# Tuning a nanobody against a bacterial nucleotidyltransferase

The site on this bacterial nucleotidyltransferase posed a problem of mixed chemistry. Its helices and a short loop presented arginines and a lysine alongside glutamates, with aromatic and aliphatic side chains in between. A binder had to cover the nonpolar surface while accommodating charges of both signs.

Target sequence: MSNALVITPLRNAVASLSTALAQPKNEFIRDAVIQRFEYTYELAWKMLRRQMVEDLGAESVTPLSRQDLFRLAAERGLIADPLPWFAYHKARNITSHTYNEAVAEEVYQAAQSFLGDAEGLLRALGTSDA

Starting nanobody sequence: QVQLVESGGGLVQPGGSLRLSCAASGFNFRRYGMNWVRQPPGKGLEWVSDIMGFNNFATYVDSVEGRFTIIRDNDKKMVYLQMTSLKTEDTAVYYCAKDNDDPSSPPIDHEGQGTQVTVSS

This is the structural model for those sequences.
């Protein structure tokens, strides 16, 4: 019920990711961005699930695949488009494995796109009555 | 091979407490969020709580918030659910579940037999 308490970790994570993306890129900043993307993405989709459970009940949401969770979230106005969120999930899965240069660049690019969508989610969660 | 073994269930009176345990093996435990889900009699699975691997951030369904605490021990590969102020509506089979990487499947993998919690006066 209290979205302020529940969204504070996501707000802090989005701010942290934004700060890292604002720095001149080098190998250390890229690693920081990737780590912050991983953390922020995990919080974001779990916040989506939590909000959907609140709205629809746990029995209705628990069986949804990640793809169906994002589609329903878009229908309910929590995110604009599920397709980029499918790509963010793929990028998060890649970071669960050994890095190489190509993977690191792919995930960095996903993190750049993700920031705007994560900010949009924060606004939707904080102003859902608007 | 992912294995999740739940234990600690039982019969308790309303207002009582139980601590459920989940022993995990067969995957990189620290990399995955862990969940408790439950199946009340005659109903489908309901997500109850989750906990992230790297920072222990936890969330709860509203009906258990303030009464249940999810805890993880990454070194022992254990997840717990400390339940207090139990109500009859908490009666269910409880399952420990790992987050699922496959985006086209349900988001929660449960592999164990579960542990029965019965809250009855």
């Amino acid at each position: 019920m209290s979205n302020a308490l529940v969204i504070t970790p996501l707000r802090n994570a989005v701010a942290s990711l934004s700060t890292a993306l604002a720095q001149p890129k080098n190998e250390f900043i890229r690693d920081a961005v990737i780590q912050r993307f991983e953390y922020t993405y995990e919080l974001a989709w779990k916040m989506l699930r939590r909000q959907m459970v609140e709205d629809l009940g746990a029995e209705s949401v628990t069986p949804l695949s990640r793809q169906d969770l994002f589609r329903l979230a878009a229908e309910r106005g929590l995110i604009a488009d599920p397709l980029p969120w499918f790509a963010y999930h793929k990028a998060r899965n890649i970071t669960s494995h050994t890095y190489n240069e190509a993977v690191a660049e792919e995930v960095y690019q996903a993190a750049q796109s993700f920031l705007g969508d994560a900010e949009g989610l924060l606004r939707a969660l904080g102003t859902s009555d608007a | 091979q992912v294995q999740l073994v739940e234990s600690g269930g039982g019969l308790v009176q309303p207002g009582g407490s139980l601590r459920l345990s989940c022993a995990a093996s067969g995957f990189n435990f620290r990399r995955y969020g862990m969940n408790w889900v439950r199946q009340p009699p005659g109903k489908g699975l309901e997500w109850v709580s989750d906990i992230m691997g790297f920072n222990n951030f936890a969330t709860y369904v509203d009906s258990v918030e303030g009464r249940f605490t999810i805890i993880r021990d990454n070194d022992k590969k254990m997840v717990y659910l400390q339940m207090t102020s139990l109500k009859t509506e908490d009666t269910a089979v409880y399952y420990c579940a790992k987050d699922n990487d496959d985006p086209s499947s349900p988001p929660i993998d449960h592999e164990g037999q579960g542990t029965q919690v019965t809250v009855s006066s």

Nothing was measured: all structures and outcomes here were computed predictions. Each trial was compared with the parent, meaning the best design up to that point. Residues are numbered sequentially along each chain, not by an antibody scheme.

## 1. M52E/P107N

The binder's M52 rested against target L43 and K46, and its P107 against target L64 and S65. M52E/P107N gave a far worse predicted binder, and the parent was kept. The variant could not be placed reliably on the target. Making nonpolar contacts polar probably cost packing, though neither mutation was tested alone.

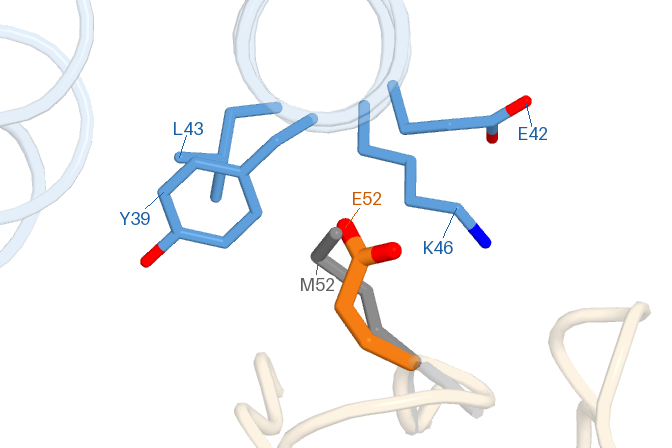
M52E, overlaid on the parent's pose, near target Y39, E42, L43 and K46, with the old side chain gray, the new one orange and target residues blue. Each close-up shows one of several predicted models, with close polar atoms joined by dashes; some don't hold up in repeat predictions, and the text doesn't count them.

## 2. P103I/S104D

The binder's P103 formed backbone hydrogen bonds with target R66 and Q67 and lay against Q67 and H89. Its neighbor S104 grazed target S65 and Q67.

The pair amounted to an upgrade in predicted binding and became the parent. I103 kept proline's contacts and also reached target F86, while D104 hydrogen-bonded to target Q67. Binder S105 and P106 gained contacts along the target's P63–R66 stretch. Better burial of F86 was a plausible cause, but this trial could not separate the mutations.

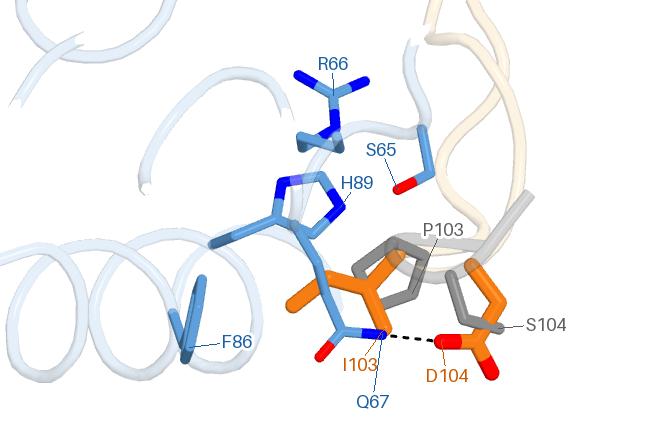
P103I/S104D beside target S65, R66, Q67, F86 and H89.

## 3. D101T/I103S

Binder D101 bonded through its backbone to target H89 and N93 and leaned on N93, while binder I103 covered target Q67, F86 and H89. The effect of D101T/I103S on modelled binding was detrimental. T101 kept the backbone bonds, but S103, despite hydrogen-bonding to target Q67, no longer covered F86 or H89. A small polar group was probably a poor match for those rings, although T101 may have contributed.

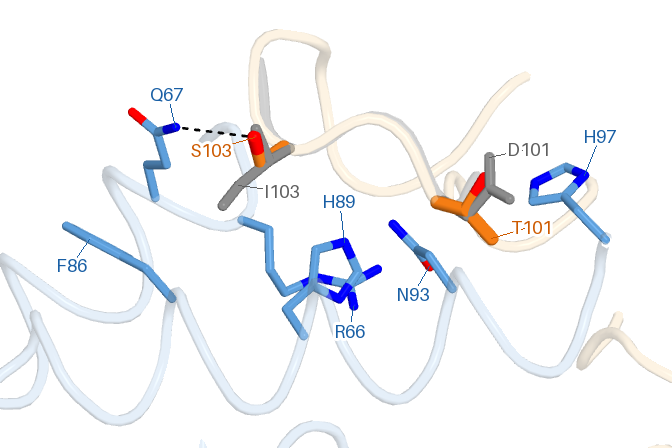
D101T/I103S with target R66, Q67, F86, H89 and N93.

## 4. S105G

The binder's S105 shared a backbone hydrogen bond with target R66. S105G left the nanobody a weaker predicted binder. That bond survived, but binder P106 lost its contact with target P63 and L64. Glycine allows more backbone conformations, so it may have loosened the binder's loop.

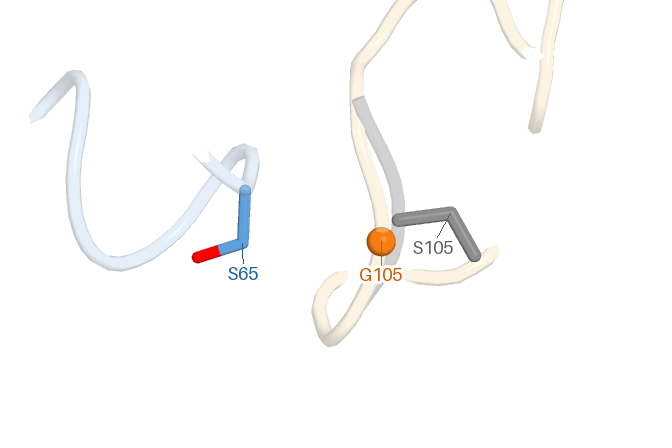
S105G next to target S65.

## 5. D102W/I103L

Binder D102 only brushed target R66, whereas binder I103 sat against target Q67, F86 and H89. The computed outcome of D102W/I103L was a loss of binding. L103 retained those contacts, W102 scarcely reached target H89, and binder S105 and P106 lost their hold on the target. Either the added bulk or the altered branching may have displaced the loop.

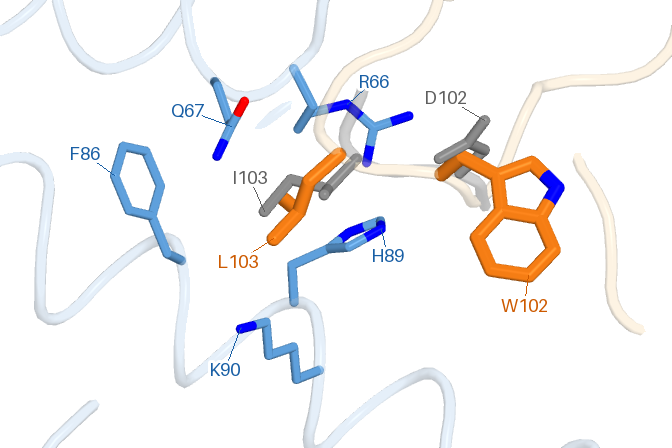
D102W/I103L among target R66, Q67, F86, H89 and K90.

## 6. D101G

The binder's D101 lay against target N93, with its backbone bonded to H89 and N93. D101G made a worse binder in the prediction. The backbone bonds remained, but the packing against N93 disappeared, as did contacts made by binder S105 and P106. As at position 105, extra flexibility was a likely cost.

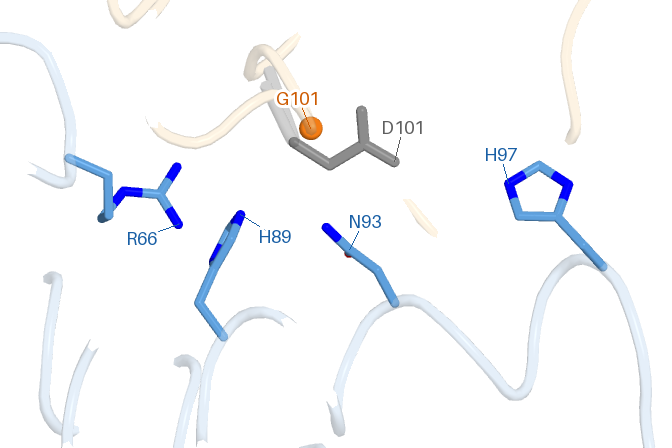
D101G near target R66, H89, N93 and H97.

## 7. G33D/F57L

Binder G33 made marginal contact with target K46, and binder F57 covered target P9 and L43. The pair counted as a downgrade to predicted binding. D33 formed a salt bridge with K46 but also approached the target's negative E42, and L57 no longer reached L43. Repulsion, lost packing or both may have outweighed the new bridge.

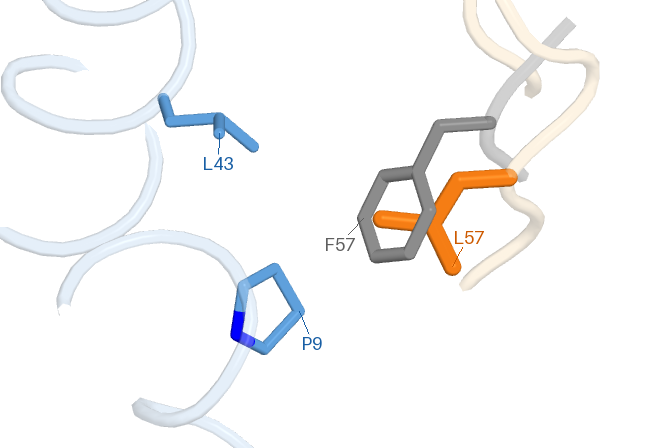
F57L beside target P9 and L43.

## 8. D104S

The binder's D104 hydrogen-bonded to target Q67. The predicted effect of returning it to serine was neutral, and the parent kept D104. S104 only skimmed target S65 and Q67, so the hydrogen bond appeared dispensable. This pointed to P103I as the source of the gain in trial 2.

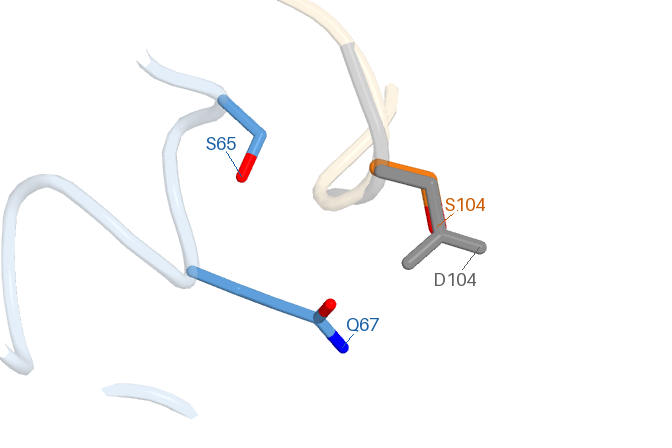
D104S with target S65 and Q67.

## 9. Y32Q/T59E

Binder Y32 lightly touched target H97, and binder T59 rested on target R50. Y32Q/T59E left the nanobody about equally good in predicted binding and was not carried forward. Q32 had no consistent target contact, and E59 merely grazed target K46 and R50. Both positions seemed tolerant, and placing an acid near basic residues did not guarantee a salt bridge.

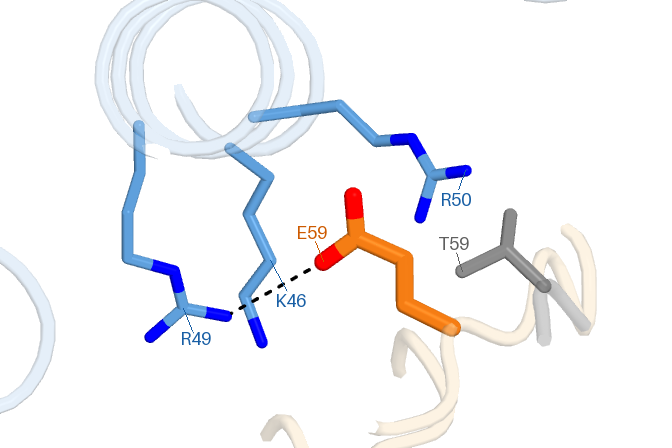
T59E near target K46, R49 and R50.

## 10. R31S/N100D

In the parent, R31 formed a salt bridge with target E38, lay against S96 and bonded through its backbone to R92. The backbone of binder N100 bonded to target R66.

The outcome of R31S/N100D was a large loss of predicted binding, and no dependable pose emerged. Removing the arginine's contacts, adding another acid to an already acidic binder loop, or both could have been responsible.

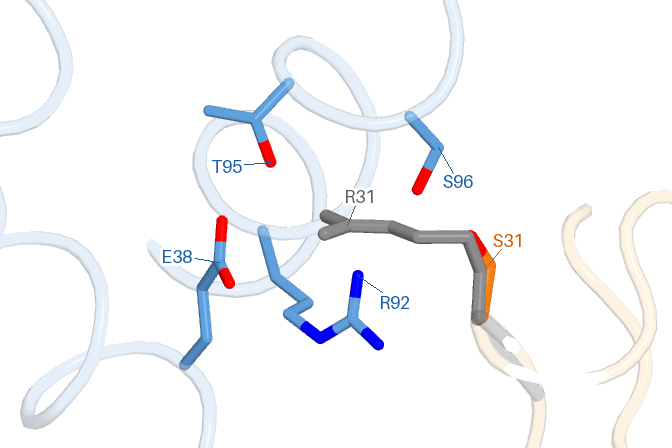
R31S with target E38, R92, T95 and S96.

## 11. M52R/D99Y

Binder M52 lay against target E42 and L43. Binder D99 touched target W45 and formed a salt bridge with K46, though it sat close to the like-charged E42.

M52R/D99Y produced a worse modelled binder, with a shifted pose. R52 hardly reached target K46, and Y99 rested on W45 and K46 without the salt bridge. Losing methionine's packing and aspartate's charge pairing offered a likely explanation, with the share of each unknown.

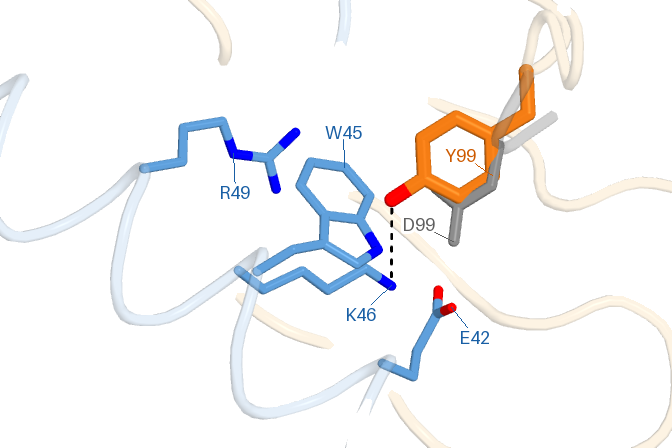
D99Y among target E42, W45, K46 and R49.

## 12. D101S

The binder's D101 still leaned on target N93 and bonded through its backbone to H89 and N93. D101S was an upgrade to computed binding and joined the parent.

S101 preserved the backbone bonds, and binder F54 gained contact with target E38, but the contacts did not clearly explain the gain. Serine may have shed an unpaired charge without introducing the flexibility of glycine.

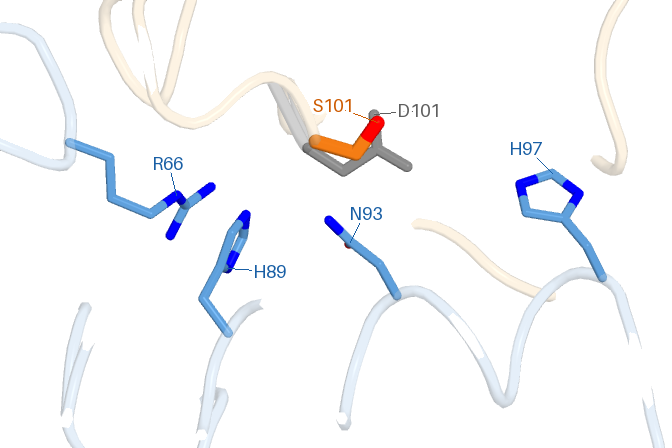
D101S near target R66, H89, N93 and H97.

## 13. D99Q/S105E

Binder D99 paired with target K46 beside W45, and the backbone of binder S105 bonded to target R66. The effect of D99Q/S105E on predicted binding was severely detrimental. The pose was too uncertain to assign contacts. Glutamine cannot form a salt bridge, which may have mattered, but E105 could also have disturbed the loop.

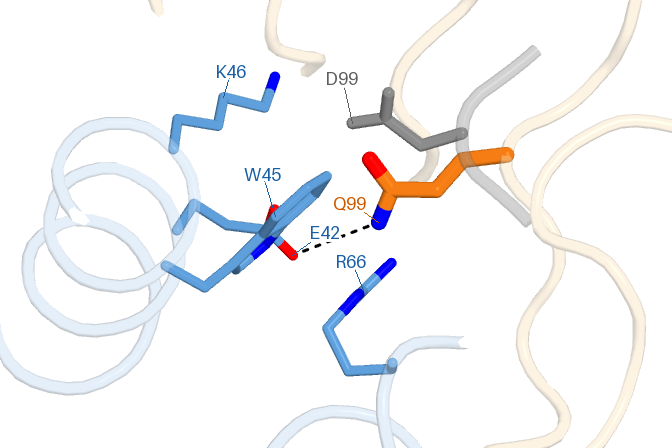
D99Q with target E42, W45, K46 and R66.

## 14. D99W/S101Y

The parent's D99 engaged target W45 and K46, while its S101 made backbone bonds to target H89 and N93. D99W/S101Y left the nanobody a much weaker predicted binder, with no trustworthy placement. The large rings may have crowded the interface, and the charge partner of K46 was again missing.

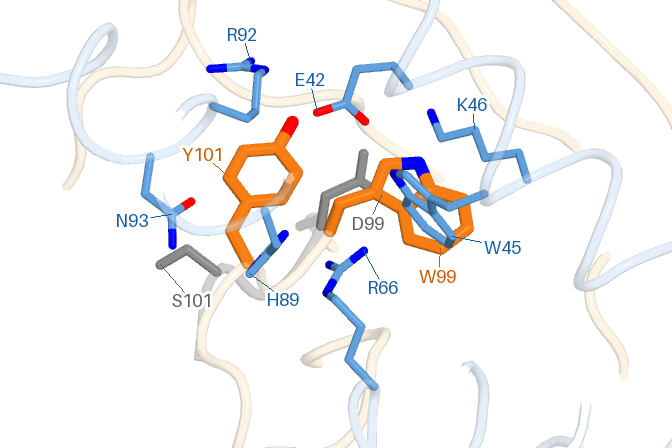
D99W/S101Y, overlaid on the parent's pose, near target E42, W45, K46, H89 and N93.

## 15. I103P

The binder's I103 covered target Q67, F86 and H89 and bonded to the backbone of R66 and Q67. The outcome of I103P was a steep loss of modelled binding. Proline gave up both the F86 contact and the bond to R66. Because it had made that bond in the starting design, its shorter reach toward F86 was the more consistent explanation.

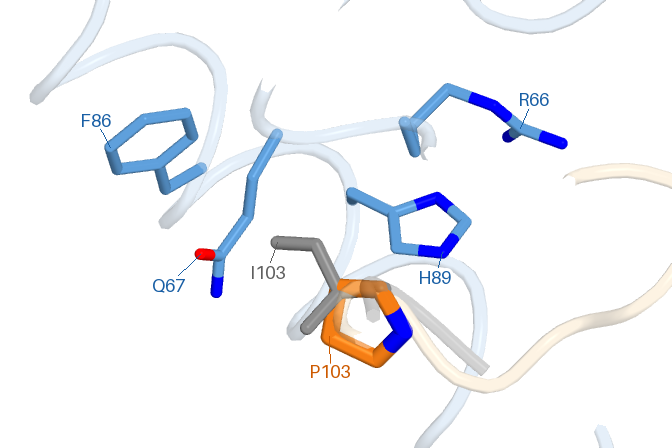
I103P beside target R66, Q67, F86 and H89.

## 16. D104S/P107A

Binder D104 hydrogen-bonded to target Q67, and in this parent P107 rested on target W45 and R66. D104S/P107A gave a better predicted binder and became the parent.

S104 only brushed the target, but A107 formed a backbone hydrogen bond with target L64. Binder N35, G44 and E46 also gained contacts with target R49, E59 and A58, respectively, although binder R31 lost its bridge to target E38. Since D104S alone had been neutral in an earlier parent, P107A probably drove the gain. Alanine has the backbone NH that proline lacks, which may have let it pair with the target's loop.

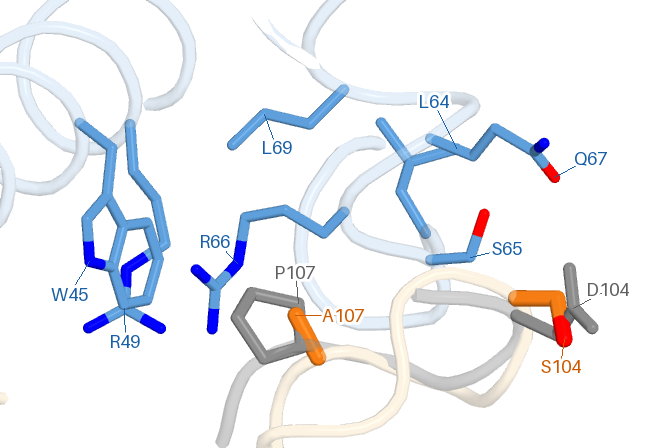
D104S/P107A with target W45, R49, L64, S65, R66 and Q67.

## 17. S104Y/P106I

Binder S104 skimmed target S65 and Q67, and binder P106 lightly touched target P63, L64 and S65. S104Y/P106I was a downgrade to expected binding and was not kept. Y104 settled against target Q67 and I106 against P63, so the contacts did not explain the loss. Giving up proline's rigidity or leaving bulky groups partly exposed may have cost more than the packing returned.

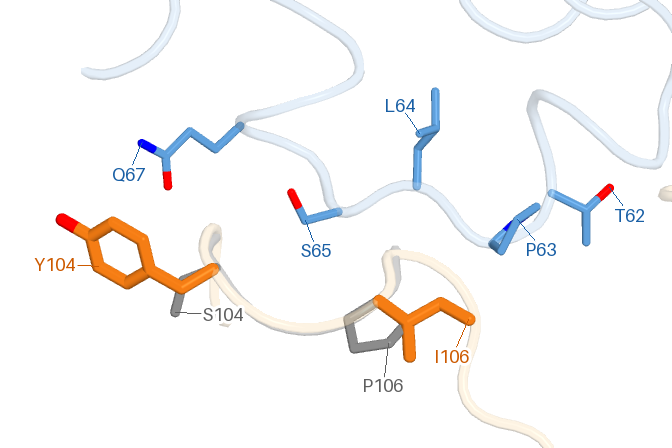
S104Y/P106I along target T62, P63, L64, S65 and Q67.

## The final design and what the target wanted

The best design came from trial 16. It differed from the start by D101S/P103I/P107A, with position 104 back at serine. Its predicted binding was far better than that of the starting nanobody, and its interface was modelled with moderate confidence.

Final nanobody sequence: QVQLVESGGGLVQPGGSLRLSCAASGFNFRRYGMNWVRQPPGKGLEWVSDIMGFNNFATYVDSVEGRFTIIRDNDKKMVYLQMTSLKTEDTAVYYCAKDNSDISSPAIDHEGQGTQVTVSS

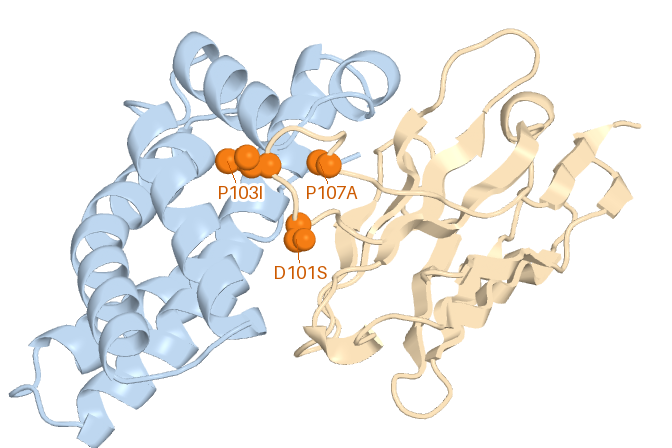
The final complex, with the target pale blue, the binder pale orange and side chains that differ from the start as orange spheres.

The predictions favored a binder loop that combined hydrophobic reach with backbone hydrogen bonds. The clearest preference was isoleucine at 103, against target F86 and H89. Serine was preferred at 101, beside target H89 and N93, and probably alanine at 107, where the backbone paired with target L64.

Evidence from paired mutations, and therefore less certain, favored keeping binder D99 opposite target K46, nonpolar M52 and F57 over target L43, and the binder's R31 and N100. Binder W47, D50 and D62 engaged the target around R49 and R50 but were never varied.

The predictions disfavored glycine at binder positions 101 and 105, proline at 103, and the combinations that put a charge at 52 or removed the acid at 99. Variants that added large aromatic side chains to this loop also fared worse, even when they made new contacts.